# Mutating a nanobody against a SpoIIE family protein phosphatase

Target, a SpoIIE family protein phosphatase (possibly one domain): MRVDLASRAPHARKHGTTFAESWQSADGATIVAVGSVPAGIDPVVVSDLLRTGARALVTSSKALGIALGAMDRVVRNHAREHRDDDLAAAVVLFAFAPDGQDLDVAGAGQLHAALIDGSGKQHPLHGRGGALGTGIEPKDLVEHVHLRRDDLVVAATVALDHGWWDSGLRTAEALLHRADAHDASAAVVARE

Starting nanobody, numbered sequentially: QVQLVESGGGLVQAGGSLRLSCAASGRPISEFDVGWFRQAQGKEREFVATIRKDGIITYYTNSVKGRFTISRDDATNTVYLQMNSLKPEDTAIYYCAAEEVEESSGPVEEDDADYWGQGTQVTVSS

The two are predicted to dock like this:
């Protein structure tokens, strides 16, 4: 798997209100996490909690649903403690099998995630559901995808327009640049 | 109108395999997301698997993941459920369901399915 990540934060900050991260789980899967906190009192703080929490909770490819449930509780508790009625958070988690042929997806909230096939057609991945922090049931959130050679798997905190694909520069940085994004994150994963 | 007819059920010993078919008539199956559901005696009907109309993205309930494979053949207007490593708890009536969608966004939900088959019995003996 080739994993390409990009993040932009405002005002020369190291971390903004979004994240994109990747790591290897104990069972050899490649994990990719993309998150966004577009609203709320302390969105950078919540984004950092989700970023660090995902890395701590997703210790195997089988942990996606459980980790999502725990992240939902973190957001819910933070909103309650700070009386943050406007808090909005989203996350998507990918687990790629070591052979690169199988993908599990779990997510909550509004993020732009898709499988893009070799012809450039977008197939939405978990593009629906309630905001994180609403009591999400993990079993309803896990998708399975059998990946083909020319498939791209994309998650972004900005829209996936067809012009990005048509440009031929199919990287996460190009996606954010084309969107003129200033607080955004993306992941582009290719099967090799 | 679409009619869905399941076949391929029967009696099989634990560890065995069966292949269920869902043949559609009236309209091309390519217009639909298709799911399999099952209902064991005394239980609510539960989701088993979905294949999107794109034929690429599939969904499985956790208890069948790795053992069951859903596939579609739009040329023969048929969707399949290959069931391997069968267990007694897989015993149920299996139903095929189709949902007409403009764009797929998730598994076929029981309440959103537009068409249902009559069901086929699968019995797994120990």
């Amino acid at each position: 798997m080739r994993v390409d990540l990009a993040s932009r934060a405002p005002h020369a900050r190291k971390h903004g209100t979004t994240f994109a991260e990747s790591w290897q789980s104990a069972d050899g899967a490649t994990i990719v996490a993309v998150g966004s906190v577009p609203a709320g009192i302390d969105p950078v703080v919540v984004s950092d909690l989700l970023r660090t929490g995902a890395r701590a909770l997703v210790t195997s490819s089988k942990a996606l649903g459980i980790a999502l449930g725990a992240m939902d509780r973190v957001v819910r508790n933070h909103a309650r403690e700070h009386r943050d009625d406007d808090l909005a958070a989203a996350v998507v988690l990918f687990a790629f099998a070591p052979d690169g042929q199988d993908l599990d997806v779990a997510g909550a909230g509004q993020l732009h995630a898709a499988l893009i096939d070799g012809s450039g057609k977008q197939h939405p991945l978990h593009g629906r559901g309630g905001a994180l922090g609403t009591g999400i049931e993990p079993k309803d959130l896990v998708e399975h995808v059998h990946l083909r050679r020319d498939d791209l798997v994309v998650a972004a905190t900005v829209a996936l327009d067809h012009g990005w694909w048509d440009s031929g520069l199919r990287t996460a940085e190009a996606l954010l640049h084309r969107a003129d994004a200033h607080d955004a994150s993306a992941a582009v994963v290719a099967r090799e | 109108q679409v009619q869905l007819v399941e076949s391929g059920g029967g009696l099989v010993q634990a560890g065995g395999s069966l292949r269920l078919s869902c043949a559609a008539s009236g309209r091309p199956i390519s217009e639909f997301d298709v799911g399999w559901f099952r209902q064991a005696q005394g239980k609510e009907r539960e989701f088993v698997a979905t294949i999107r109309k794109d034929g690429i993205i599939t969904y499985y309930t956790n208890s069948v993941k790795g053992r069951f494979t859903i596939s579609r053949d739009d040329a023969t207007n048929t969707v399949y459920l290959q069931m391997n490593s069968l267990k007694p708890e897989d015993t149920a009536i299996y139903y095929c369901a189709a949902e007409e969608v403009e764009e797929s966004s998730g598994p076929v939900e029981e309440d959103d399915a537009d068409y249902w088959g009559q069901g086929t019995q699968v019995t797994v003996s120990s």

Every structure and outcome here comes from computation, not from measurement.

## Trial 1: R52V and D54E

What do R52V and D54E in the nanobody's CDR2 loop do?

Prediction: Computed binding goes down. The pair removes a positive charge and lengthens an acidic side chain, but neither design has a reliable position on the target, so contacts cannot explain the drop.

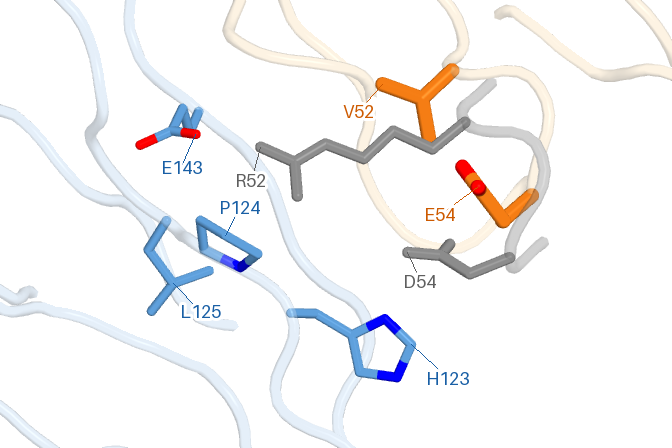
R52V and D54E, with old side chains gray, new ones orange, and target His123, Pro124 and Glu143 blue. These views use one predicted model apiece and draw its polar contacts as dashes; the text follows the consensus of the predictions, so the two can differ.

## Trial 2: T58K and E103D

How does T58K in CDR2 fare alongside E103D in CDR3?

Prediction: Computed binding stays about level. With an added positive charge and a shorter acid, the nanobody's placement remains uncertain. The starting sequence is still the working design.

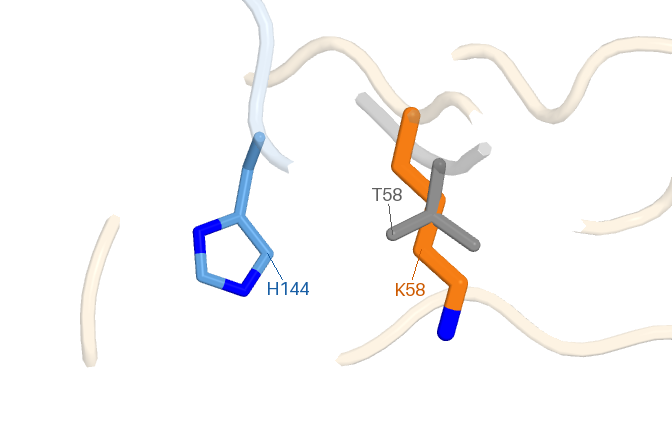
T58K beside target His144.

## Trial 3: R52T and S105G

What happens with R52T plus S105G in CDR3?

Prediction: The pair is predicted to impair binding and is dropped. Both side chains shrink, but there is no dependable complex to interpret.

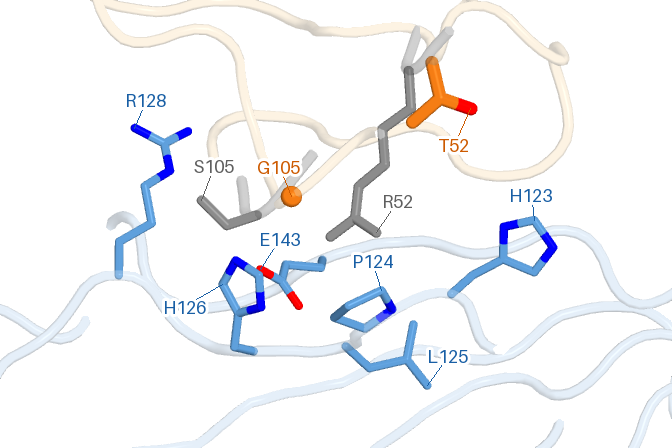
R52T and S105G with target Pro124, His126, Arg128 and Glu143.

## Trial 4: D54Q and Y59R

What follows from making CDR2 more positive with D54Q and Y59R?

Prediction: Computed binding goes up, and both mutations enter the working design. A defined complex emerges, with binder Gln54 against target His123 and binder Arg59 grazing target Asp140, Val142 and Glu143. The charge shift may suit those acids, though neither mutation can be credited alone.

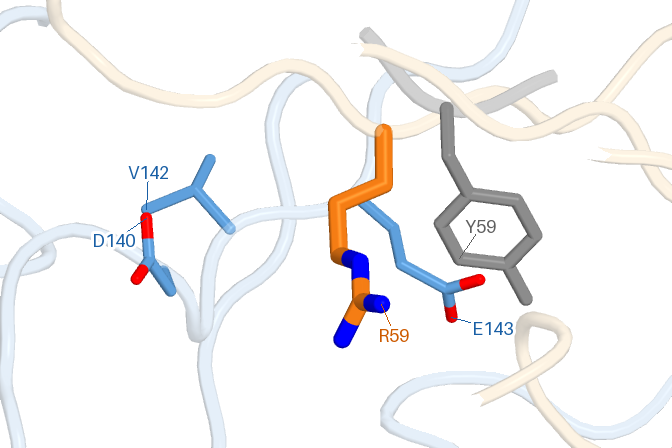
Y59R near target Asp140, Val142 and Glu143.

## Trial 5: T58K and E99T

What does T58K do now, paired with E99T in CDR3?

Prediction: Computed binding goes down, so neither is kept. Binder Thr58 had hydrogen-bonded to the backbone of target His144, and binder Glu99 had formed a salt bridge with target Arg128. Placement now becomes uncertain, perhaps because lysine favors strand pairing less than threonine does, or because the bridge is gone.

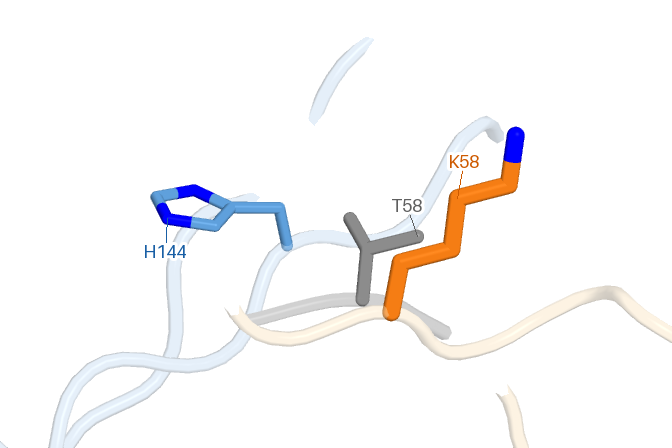
T58K next to target His144.

## Trial 6: I56G and R59Y

What if I56G in CDR2 accompanies the reversion R59Y?

Prediction: This is predicted to impair binding severely and is discarded. Binder Ile56 had rested on target Leu115 and paired backbones with target His146, while binder Arg59 lay near the acids. No reliable complex remains; glycine's flexibility, the lost packing or the lost charge could each contribute.

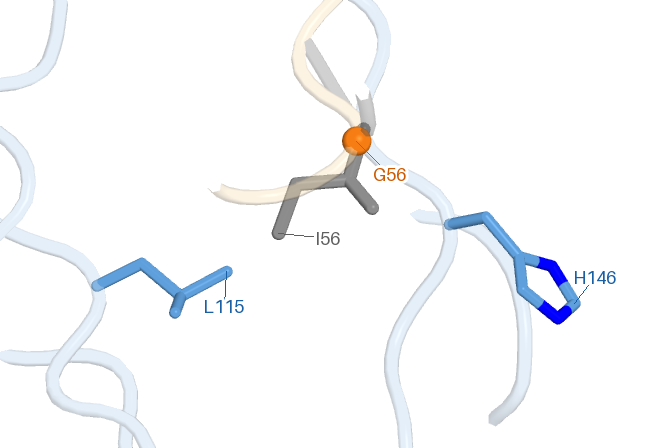
I56G with target Leu115 and His146.

## Trial 7: R52P

What does R52P do alone?

Prediction: Computed binding goes down sharply, so binder Arg52 stays. It hydrogen-bonds to the backbone of target Pro124 and forms a salt bridge with target Glu143. Proline can do neither and may distort CDR2, which would explain why the mutant finds no clear placement.

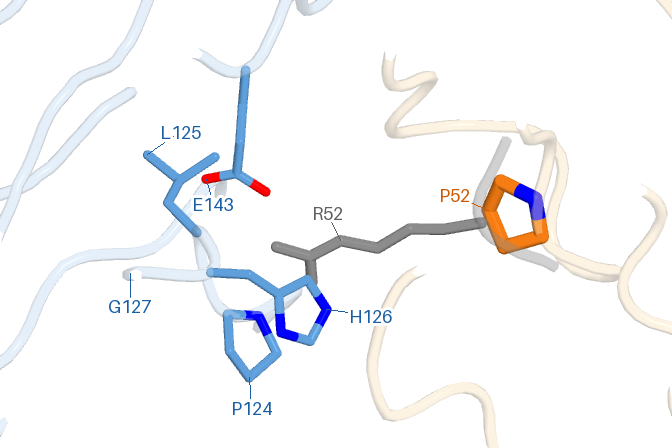
R52P among target Pro124, Leu125, His126 and Glu143.

## Trial 8: G55R and D112N

How do G55R in CDR2 and D112N in CDR3 affect the design?

Prediction: They are predicted to improve binding greatly, and both join the working design. Binder Gly55 had no lasting contact. Arg55 lies against target Leu115, His123 and Arg148, hydrogen-bonds to the backbone of His146 and forms a salt bridge with Asp151.

These gains seem to outweigh the like charge of target Arg148 and several losses: binder residue 112 no longer bridges to target Arg128, and binder Gln54 leaves target His123. Binder Ile56 also shifts from target Leu115 to His146. This trial does not separate the two mutations.

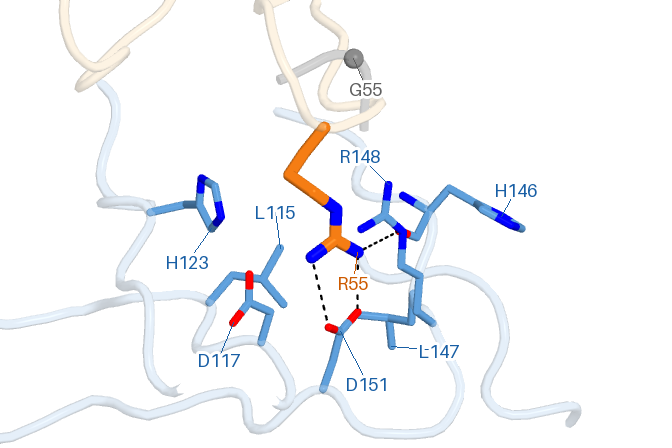
G55R with target Leu115, His123, His146, Arg148 and Asp151.

## Trial 9: R59Y

What does R59Y do by itself?

Prediction: Computed binding goes down steeply, and binder Arg59 is retained. Where arginine only skimmed the surface, tyrosine presses against target Glu143 and hydrogen-bonds to it, while binder Pro107 loses contact there. A positive charge near target Asp140 and Glu143 may matter more than closer contact.

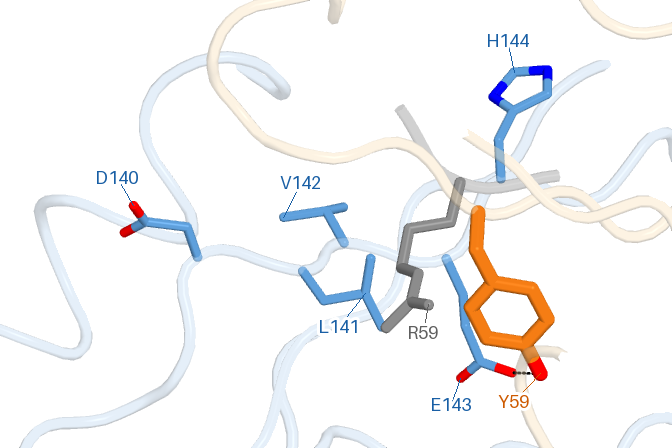
R59Y beside target Asp140, Val142 and Glu143.

## Trial 10: R55M and S104Y

What comes of combining R55M with S104Y in CDR3?

Prediction: The combination is predicted to impair binding strongly and is set aside. Binder Met55 preserves arginine's packing but loses its hydrogen bond and salt bridge, a plausible cost. Binder Tyr104 settles on target Pro124, which serine only brushed, and hydrogen-bonds to target Glu143. However, binder Glu103, Ser105 and Pro107 lose their respective contacts with target Lys121, Pro124 and Glu143, so either mutation could be responsible.

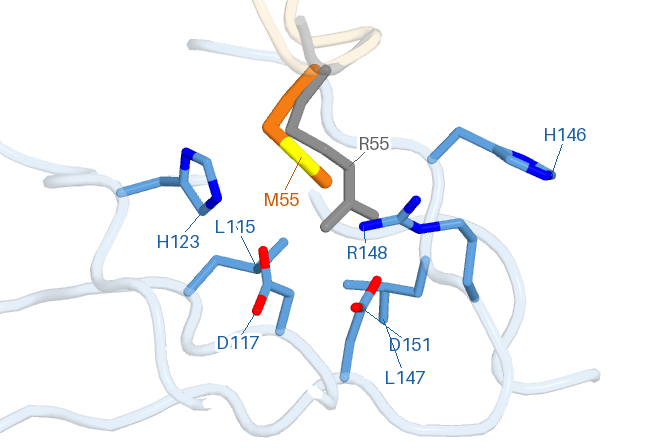
R55M near target Leu115, His123, Arg148 and Asp151.

## Trial 11: R55F and S105G

How about an aromatic ring, R55F, together with S105G?

Prediction: Computed binding goes far down, and neither is adopted. The complex becomes uncertain. Phenylalanine cannot supply binder Arg55's polar bonds, and glycine replaces binder Ser105, which had touched target Pro124; both losses may matter.

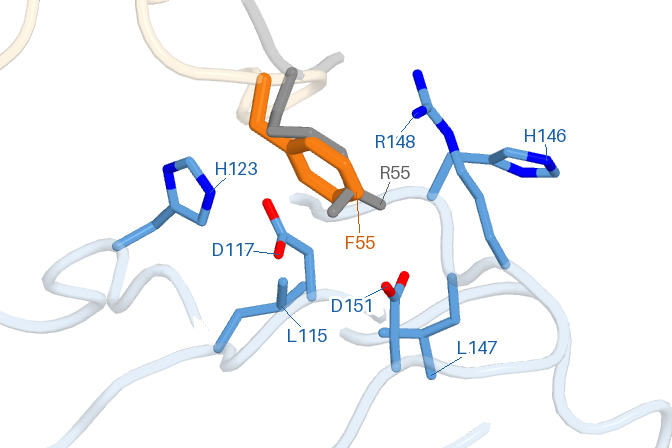
R55F with target Leu115, His123 and Asp151.

## Trial 12: R52Q and I56V

What is the effect of R52Q with I56V?

Prediction: They are predicted to impair binding greatly, leaving the working design unchanged. Glutamine cannot form binder Arg52's salt bridge with target Glu143, and valine trims the side chain that lay on target His146. With no trustworthy placement for the mutant, their shares are unclear.

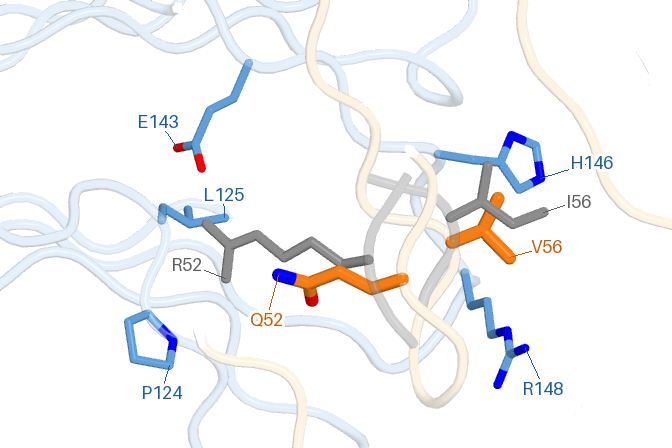
I56V and R52Q with target Pro124, Glu143 and His146.

## Trial 13: R55A

What happens when R55A is the only mutation?

Prediction: Computed binding goes down sharply, so binder Arg55 remains. Alanine touches only target His123. Binder Ile56 gains contact with target Arg148, while binder Asn62 leaves target Lys139. This isolates the value of arginine's side chain, whose polar tip, missing from methionine and phenylalanine too, probably matters.

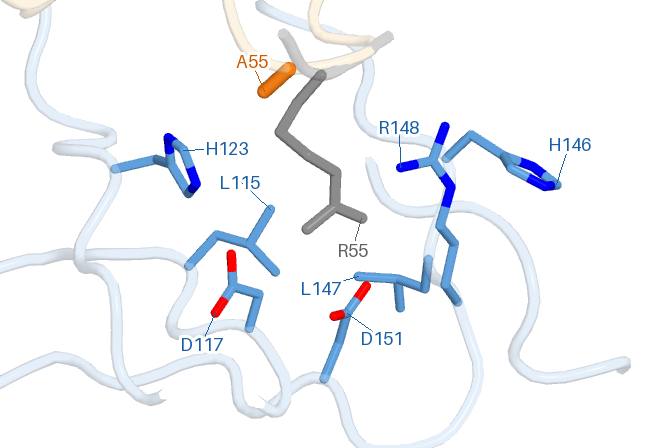
R55A among target His123, Arg148 and Asp151.

## Trial 14: R59K and P107V

How does R59K fare with P107V in CDR3?

Prediction: The pair is predicted to impair binding heavily and is not kept. Binder Lys59 replaces arginine's light touch with packing and a hydrogen bond to the backbone of target Asp140. Binder Pro107 had leaned on target Glu143, whereas the backbone of Val107 hydrogen-bonds to target Arg128. These contacts do not readily explain the drop.

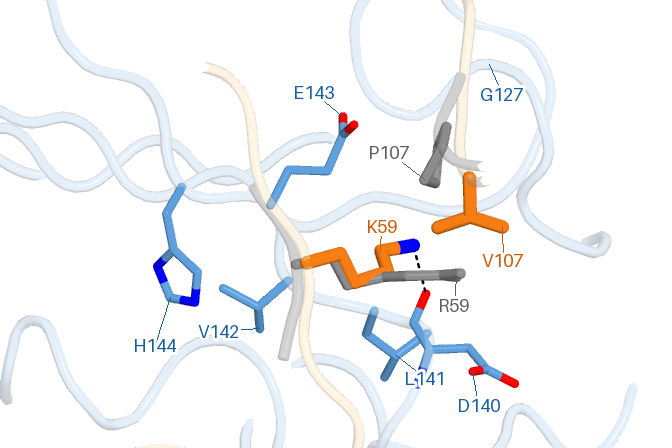
R59K and P107V near target Gly127, Asp140 and Glu143.

## Trial 15: P107G

What does P107G do on its own?

Prediction: Computed binding goes up, and the mutation is kept. Binder Gly107 gives up proline's contact with target Glu143. Binder Glu103 loses its bridge to target Lys121, and binder Ser105 leaves target Pro124. Meanwhile, binder Arg59 now lies against target Asp140 and Arg128, despite the latter's like charge. A smaller, more flexible residue may let Arg59 settle in.

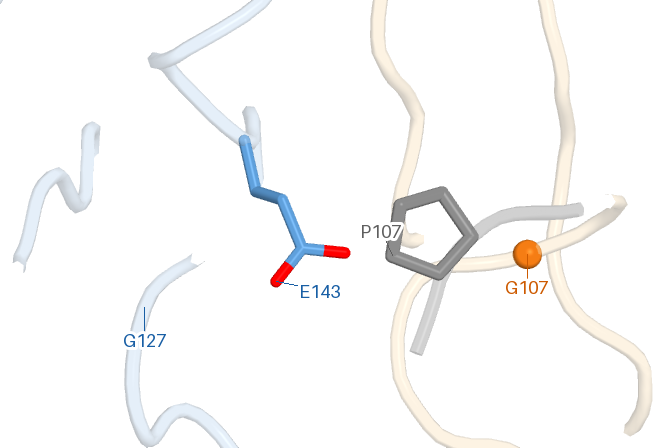
P107G beside target Gly127 and Glu143.

## What does this target want from a binder?

The best design carries D54Q, G55R, Y59R, P107G and D112N, and is predicted to bind far better than the start.

Its sequence: QVQLVESGGGLVQAGGSLRLSCAASGRPISEFDVGWFRQAQGKEREFVATIRKQRIITRYTNSVKGRFTISRDDATNTVYLQMNSLKPEDTAIYYCAAEEVEESSGGVEEDNADYWGQGTQVTVSS

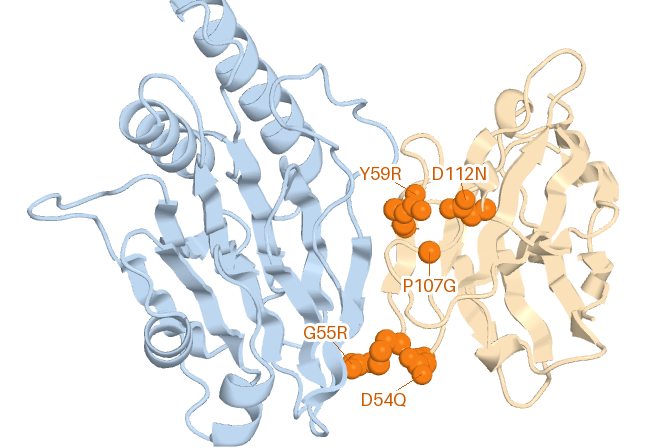
The final complex, with the target pale blue, the binder pale orange and mutated side chains as orange spheres.

The predictions favor an interface built on CDR2. Binder Ile56 and Thr58 pair backbones with target strand residues His146 and His144, while binder Ile57 rests on target Glu143 and Val145. Strand-friendly, beta-branched side chains appear to suit this stretch.

Arginine is favored at binder positions 52, 55 and 59, forming salt bridges with target Glu143, Asp151 and Asp140, respectively. Around them, framework aromatics Phe47 and Tyr60 meet target Asp140 and His144. In CDR3, Ser105 hydrogen-bonds to target His126, Glu109 pairs with target Arg128, and glycine is preferred to proline at 107.

The predictions argue against replacing those arginines, even when the substitute keeps packing or adds a hydrogen bond. Shrinking binder Ile56 or putting lysine at 58 also looks risky, although those changes were tried only alongside others.